# Nanobody design against a biotin/lipoyl-containing protein

Target, a biotin/lipoyl-containing protein from Hyphomicrobiales: MPGLVVSIAVKEGQKVQAGEALATVEAMKMENVLRAERDLVVSEILVSAGDSLAVDTVMMEFASASSDAA

Starting nanobody binder, numbered sequentially along its chain: QVQLQESGGGLVQAGGSLRLSCAASGRHHSAAEEGWFRQAPGKEREFVTAIKLWDGFDNYADSVKGRFTISRDNAKNTAYLQMNSLKPEDTAVYYCAGLDWFEFQDMVHNQYWGQGTQVTVSS

The predicted pose of the binder on its target:
Amino acid sequence: MPGLVVSIAVKEGQKVQAGEALATVEAMKMENVLRAERDLVVSEILVSAGDSLAVDTVMMEFASASSDAA
Amino acid sequence: QVQLQESGGGLVQAGGSLRLSCAASGRHHSAAEEGWFRQAPGKEREFVTAIKLWDGFDNYADSVKGRFTISRDNAKNTAYLQMNSLKPEDTAVYYCAGLDWFEFQDMVHNQYWGQGTQVTVSS
């Protein structure tokens, strides 16, 4: 069943902590606030608010949030 | 690969009860939602109920509110659908479905379905 992107809460390059909101989507007749499972950096956002979400659609890509290398 | 297996379907008289189970296997990341849909012959598949794994929030189709209850046993990775006060209109193939929003390194709309279990309610 397709879903719907309700909102995007982050921008590309943004560092997020575990639990921080990334997006809100609607599927199975419920809105879901999608939250980071761990500390992450948003590397790409591939969808926009209002987009239909086909099954297997990649919505965001992440890199691990690492401390400064210095 | 996630696999969902329904069980507990069967034939029951109107007013009766059934309990369906949906066991998930092969999952290596958390499910966000699990739920039930149904399809009667000649009709489109319709939403019955779903539950969010994280906070336990649930939603029910109006046609089943007060009669059906969704629950989950996280230790067994199994969802349940308690169906009470069954009506002939509840006759359908019942499908378990799951949504995962994260794969390994990405946020992805992943959706998984069971094969279905027949529920038949006779008058």

Every gain, loss and neutral effect described here is a computed estimate, as is every structure, and none is measured.

## CDR3 and its neighbouring loops

Design 1. The binder's W101, in CDR3, rests against target V25, A27, L34 and M59. Is W101V a predicted gain, loss or no change against the starting design, our first reference?

Result: A loss. The variant has no reliable placement on the target. Valine is probably too small to cover this hydrophobic patch.

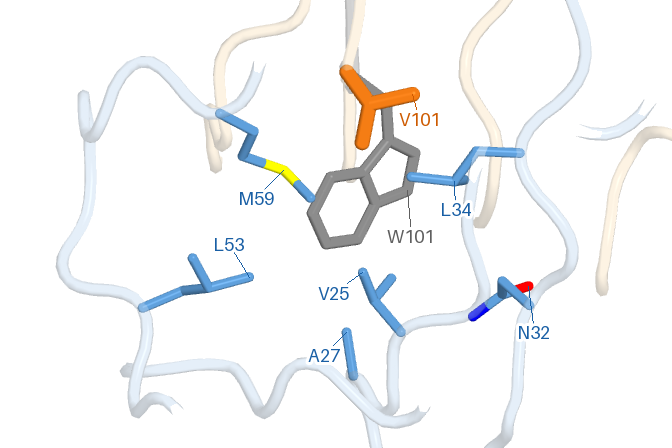
W101V near target V25, A27, L34 and M59, with the old side chain gray, the new one orange and target residues blue. In every panel, a dashed line is a polar contact in that particular model; the text counts only contacts that most of the models share.

Design 2. Binder F57 and N59, in CDR2, touch target M30, while G98 in CDR3 grazes target M28. Does F57Y+N59E+G98E reduce the predicted hold?

Result: No, the hold is about the same, and the reference stays. The new residues keep the same contacts, suggesting some tolerance for polar groups here.

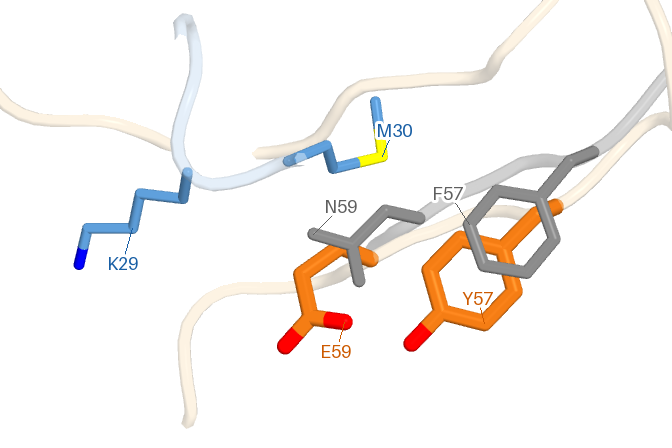
F57Y and N59E beside target K29 and M30.

Design 3. Binder G35, in CDR1, only brushes target M28. Does G35K leave predicted binding intact?

Result: No, it impairs binding severely. No dependable pose emerges, possibly because a long, charged side chain finds no room near the methionine.

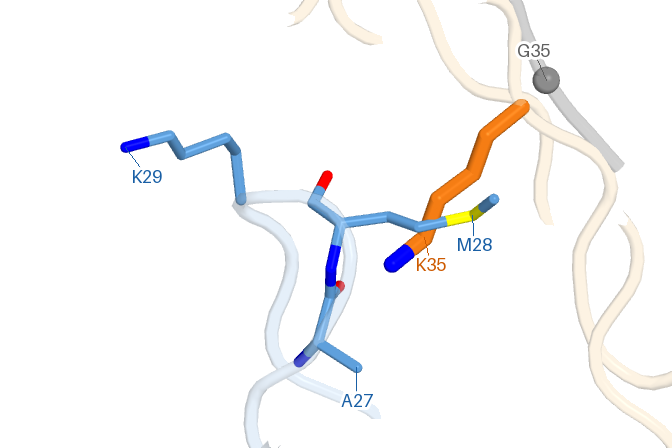
G35K laid onto the reference pose, near target A27, M28 and K29.

## CDR3 along the target's strands

Design 4. Binder V108 lies against target D56 and V58. What is predicted for V108R: gain, loss or no change?

Result: A gain, and this becomes the reference. R108 keeps the V58 contact, and binder D106 now packs against target E61 with their like-charge encounter gone. A positive side chain plausibly suits this acidic area.

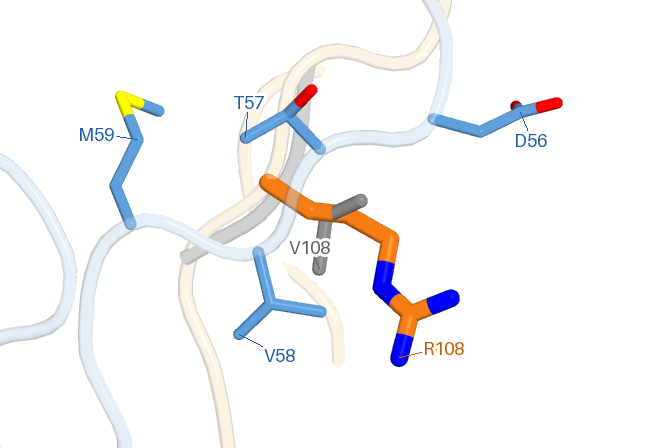
V108R beside target D56, T57, V58 and M59.

Design 5. In the binder's CDR3, F102 contacts target L22, L34, E37 and F62, F104 contacts target R38, and Q105 hydrogen-bonds to target F62, backbone to backbone. Does F102H+F104D+Q105V weaken the modelled grip?

Result: Yes, the grip is reduced. H102 has no lasting contact and D104 hardly reaches R38, although V105 keeps the backbone bond. Lost aromatic packing is a likely cause, but no mutation is tested separately.

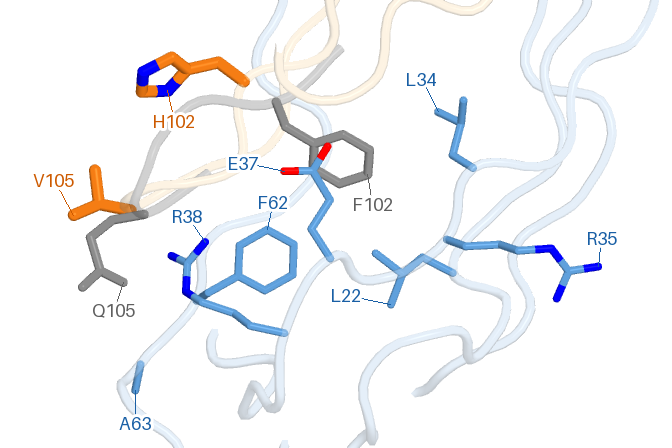
F102H and Q105V near target L22, L34, E37, R38 and F62.

Design 6. Binder M107 nestles among target L22, L34, M59, M60 and F62, with backbone bonds to M59 and M60. Binder Q111 touches target M1 and V55 and bonds to M1's backbone, while G35 skims target M28. Does predicted binding survive G35V+M107Y+Q111F?

Result: No, it suffers badly, and the binder cannot be placed with confidence. Each replacement is bulkier, so crowding is plausible, though the blame cannot be divided.

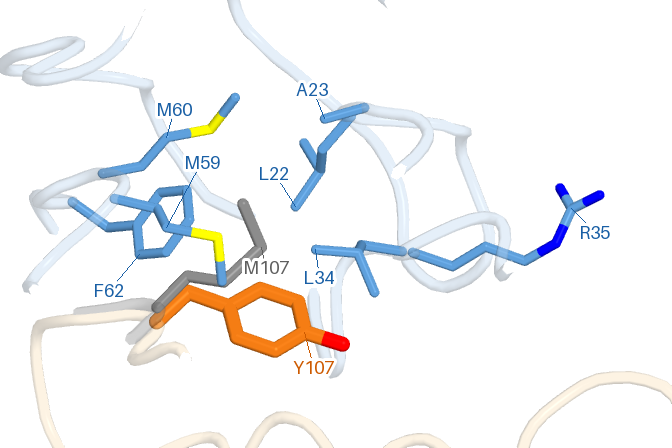
M107Y among target L22, L34, M59, M60 and F62.

Design 7. With the same hydrophobic contacts and backbone bonds of binder M107 in play, is M107P alone a computed gain, loss or no change?

Result: A large loss, with no trustworthy pose. Proline lacks both the amide hydrogen for backbone pairing and methionine's reach, and either could matter.

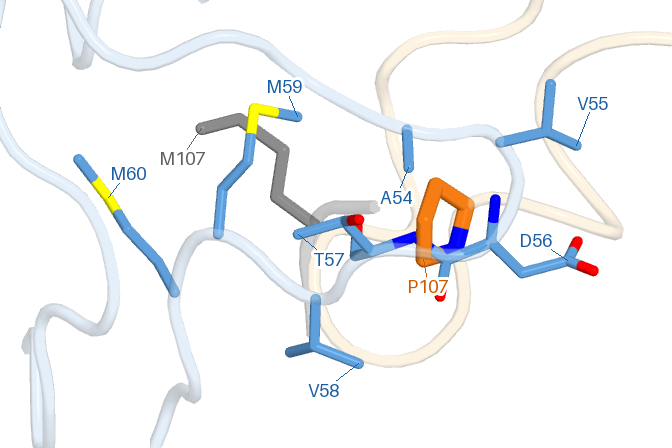
M107P laid onto the reference pose, near target V58, M59 and M60.

## Around the target's M28

Design 8. Binder E33, in CDR1, touches target M28 and M30 and hydrogen-bonds to target N32. Binder L99, in CDR3, touches target A27 and M28. Does E33L+L99I loosen the predicted hold?

Result: No, the hold becomes firmer, and both mutations enter the reference. L33 meets target A27, M28 and N32, while I99 keeps M28. Some W101 and H109 contacts shift or drop out. A nonpolar residue at 33 may suit the methionine-rich surface, but the credit belongs to the pair.

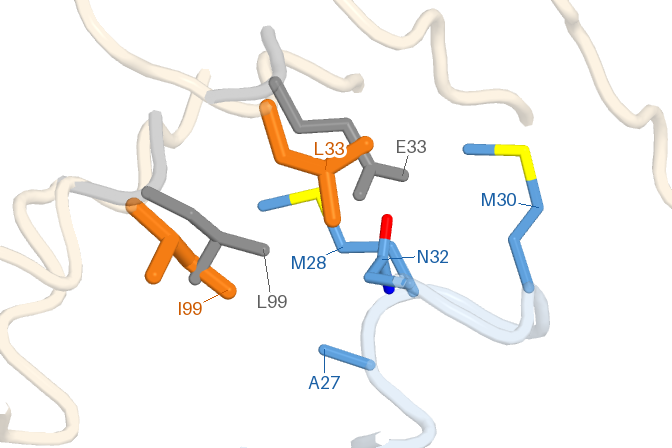
E33L and L99I beside target A27, M28, M30 and N32.

Design 9. Binder H28, in CDR1, makes no sustained contact with the target. Does H28T preserve predicted binding?

Result: Yes, it is essentially untouched, and the reference stays. Threonine makes no lasting contact either, which probably explains the indifference.

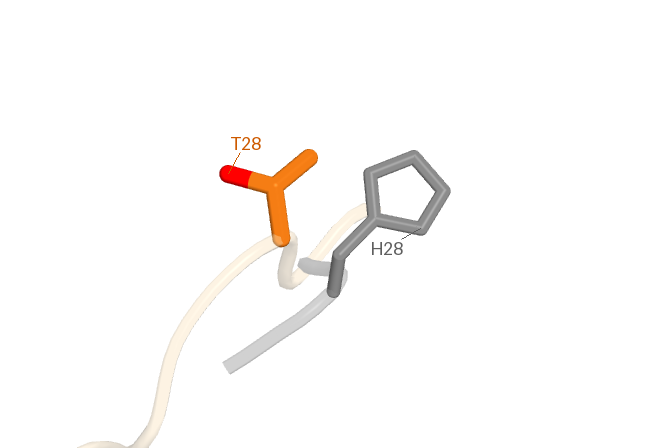
H28T, with no target residue close enough to draw.

Design 10. Binder A97, at the base of CDR3, grazes target M28. Is A97Y a modelled gain, loss or no change?

Result: A loss. Tyrosine adds packing against target M1 and M28, so the contacts do not explain the decline. The large ring may strain its surroundings.

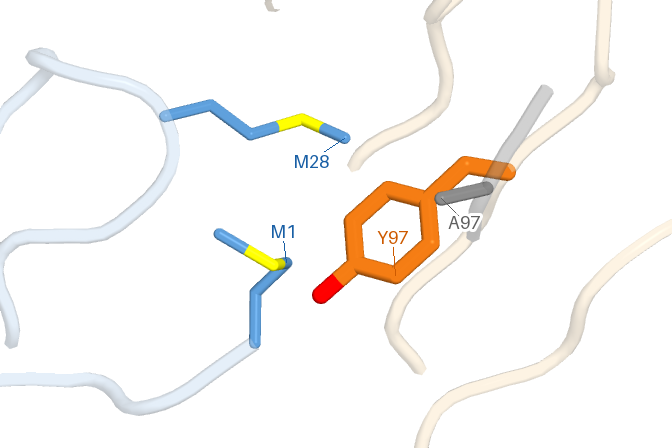
A97Y beside target M1 and M28.

## CDR3 beside the target's D56 to F62

Design 11. Binder E103 has no steady target partner, Q105 pairs with target F62's backbone, and Q111 now only skirts target M1, M28 and V55. Does E103R+Q105H+Q111M reduce the expected hold?

Result: No, it strengthens the hold, and the reference takes all three. R103 brushes F62, H105 keeps the backbone bond and M111 packs against M1. Binder R108 also gains a salt bridge to target D56. Added packing and a less negative loop may both help, but their shares are unknown.

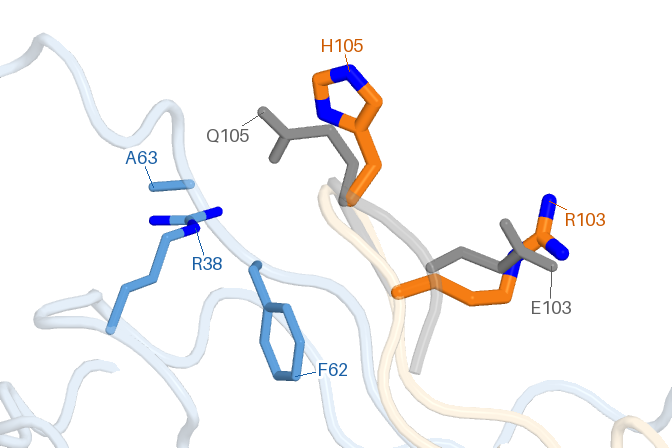
E103R and Q105H near target R38, F62 and A63.

Design 12. Binder D106 sits against target V58 and E61. Does D106V leave computed binding intact?

Result: No, it impairs binding greatly. Valine keeps only V58. Binder R108 trades its salt bridge for a bond to target D56's backbone, F104 loses target R38, and M107 loses target L22. Aspartate may help shape the loop, despite its acidic neighbour on the target.

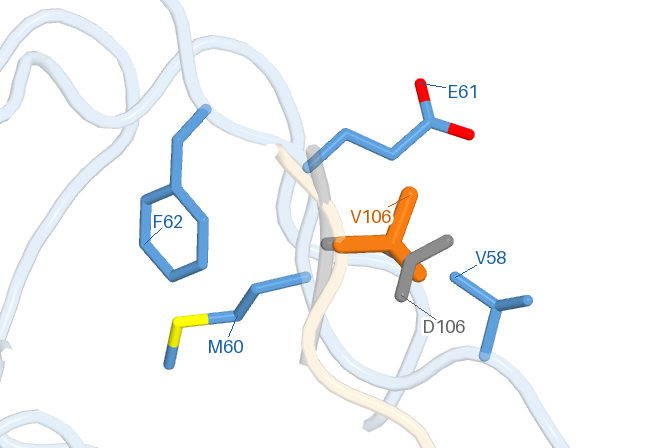
D106V near target V58, M60, E61 and F62.

## Contacts near the target's M30, D56 and M59

Design 13. Binder D58, in CDR2, lies at the fringe of target M30. Is D58T a predicted gain, loss or no change?

Result: No real change, so the reference stays. Threonine is just as peripheral, and the charge here seems to matter little.

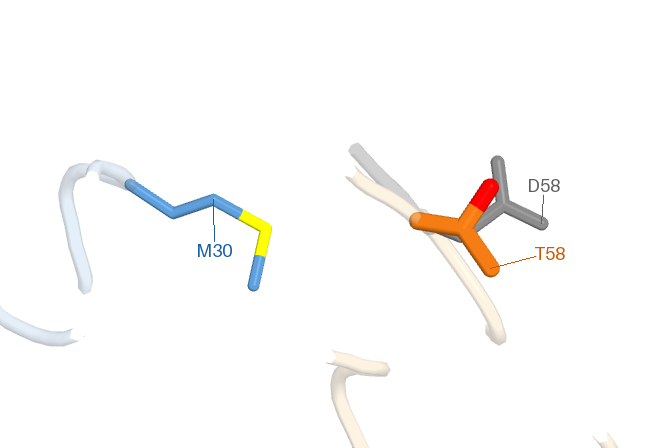
D58T near target M30.

Design 14. Binder K52, in CDR2, lies along target M30 and hydrogen-bonds to the backbone of target E31. Does K52M weaken the predicted grip?

Result: Yes, sharply, and no convincing pose remains. Methionine has a similar length but no amino group, which suggests that the hydrogen bond or the charge is important.

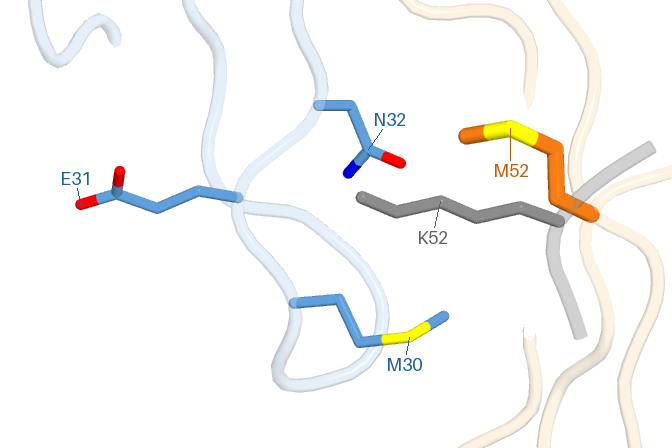
K52M laid onto the reference pose, near target M30, E31 and N32.

Design 15. Binder R108 contacts target V58 and forms a salt bridge with target D56. Does modelled binding survive R108Q?

Result: No, it falls steeply, and the binder's position becomes uncertain. Glutamine cannot make the salt bridge. Yet the starting design docks with valine here, so lost charge may be only part of the reason.

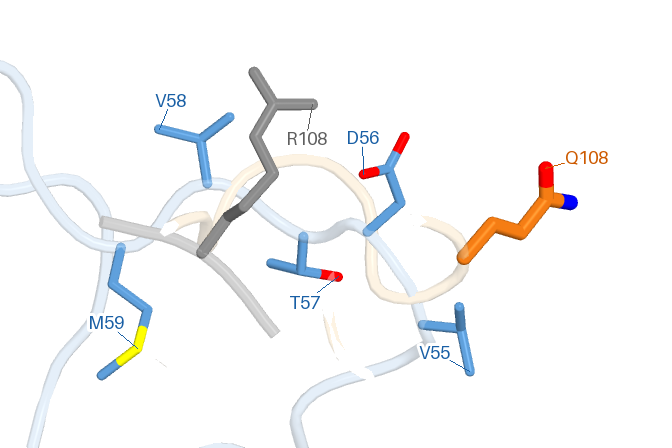
R108Q laid onto the reference pose, near target D56, T57 and V58.

Design 16. Binder L33 currently touches target A27, M28 and M30. Does L33M bring a predicted gain, loss or no change?

Result: Essentially no change, and leucine stays. Methionine keeps those contacts and adds target N32, while binder M111 reaches target M28. Either nonpolar side chain appears to serve.

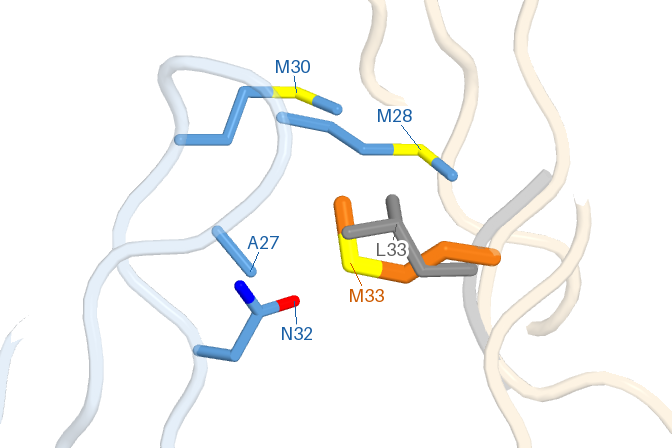
L33M beside target A27, M28, M30 and N32.

Design 17. Binder K52 touches target M30 and bonds to E31's backbone, while M107 occupies the hydrophobic site formed by target L22, L34, M59, M60 and F62. Does K52M+M107L reduce the computed hold?

Result: Yes, greatly, leaving no credible pose. K52M does this by itself, so the effect of leucine at 107 remains unknown.

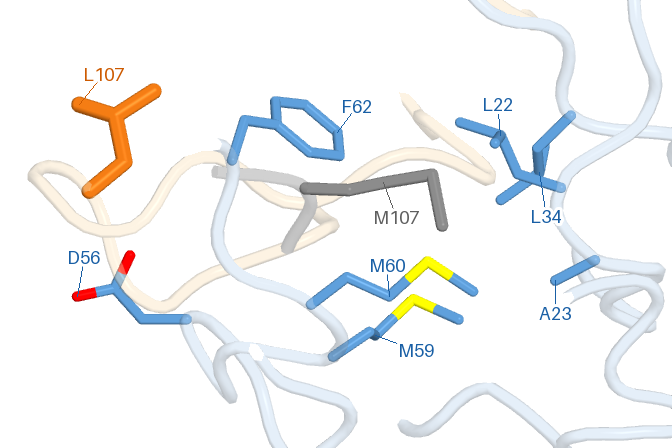
M107L laid onto the reference pose, near target L22, L34, M59, M60 and F62.

## The whole interface

The best design is design 11, carrying E33L+L99I+E103R+Q105H+V108R+Q111M. It is predicted to bind far better than the start, with a confidently modelled interface.

Final sequence: QVQLQESGGGLVQAGGSLRLSCAASGRHHSAALEGWFRQAPGKEREFVTAIKLWDGFDNYADSVKGRFTISRDNAKNTAYLQMNSLKPEDTAVYYCAGIDWFRFHDMRHNMYWGQGTQVTVSS

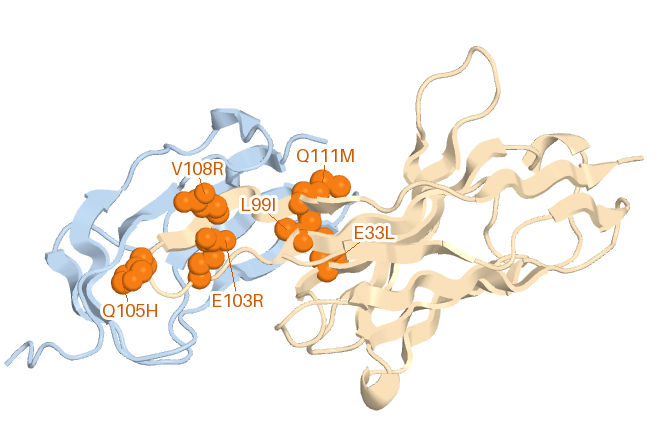
The final complex, with the target pale blue, the binder pale orange and side chains that differ from the start as orange spheres.

The predictions favor a CDR3 that pairs with the target's backbone through binder H105, M107 and H109 while covering the neighbouring hydrophobic surface. That means a large aromatic at 101 over target V25, A27, L34 and M59, methionine at 107, and probably aromatics at 102 and 104. They also favor arginine at 108, facing target D56, and aspartate beside it at 106.

Around target M28 and M30, the predictions favor leucine or methionine at binder 33, tested alongside isoleucine at 99, and lysine at 52 to reach the backbone of target E31. Methionine at 111 joins binder framework residues F37 and W113 against target M1, although its own benefit is not isolated. Binder positions 28, 57, 58, 59 and 98 tolerate the substitutions tried.

The changes to avoid, by these predictions, are enlarging binder G35 or A97, shrinking W101, placing proline at 107, and removing the charges at 52, 106 or 108.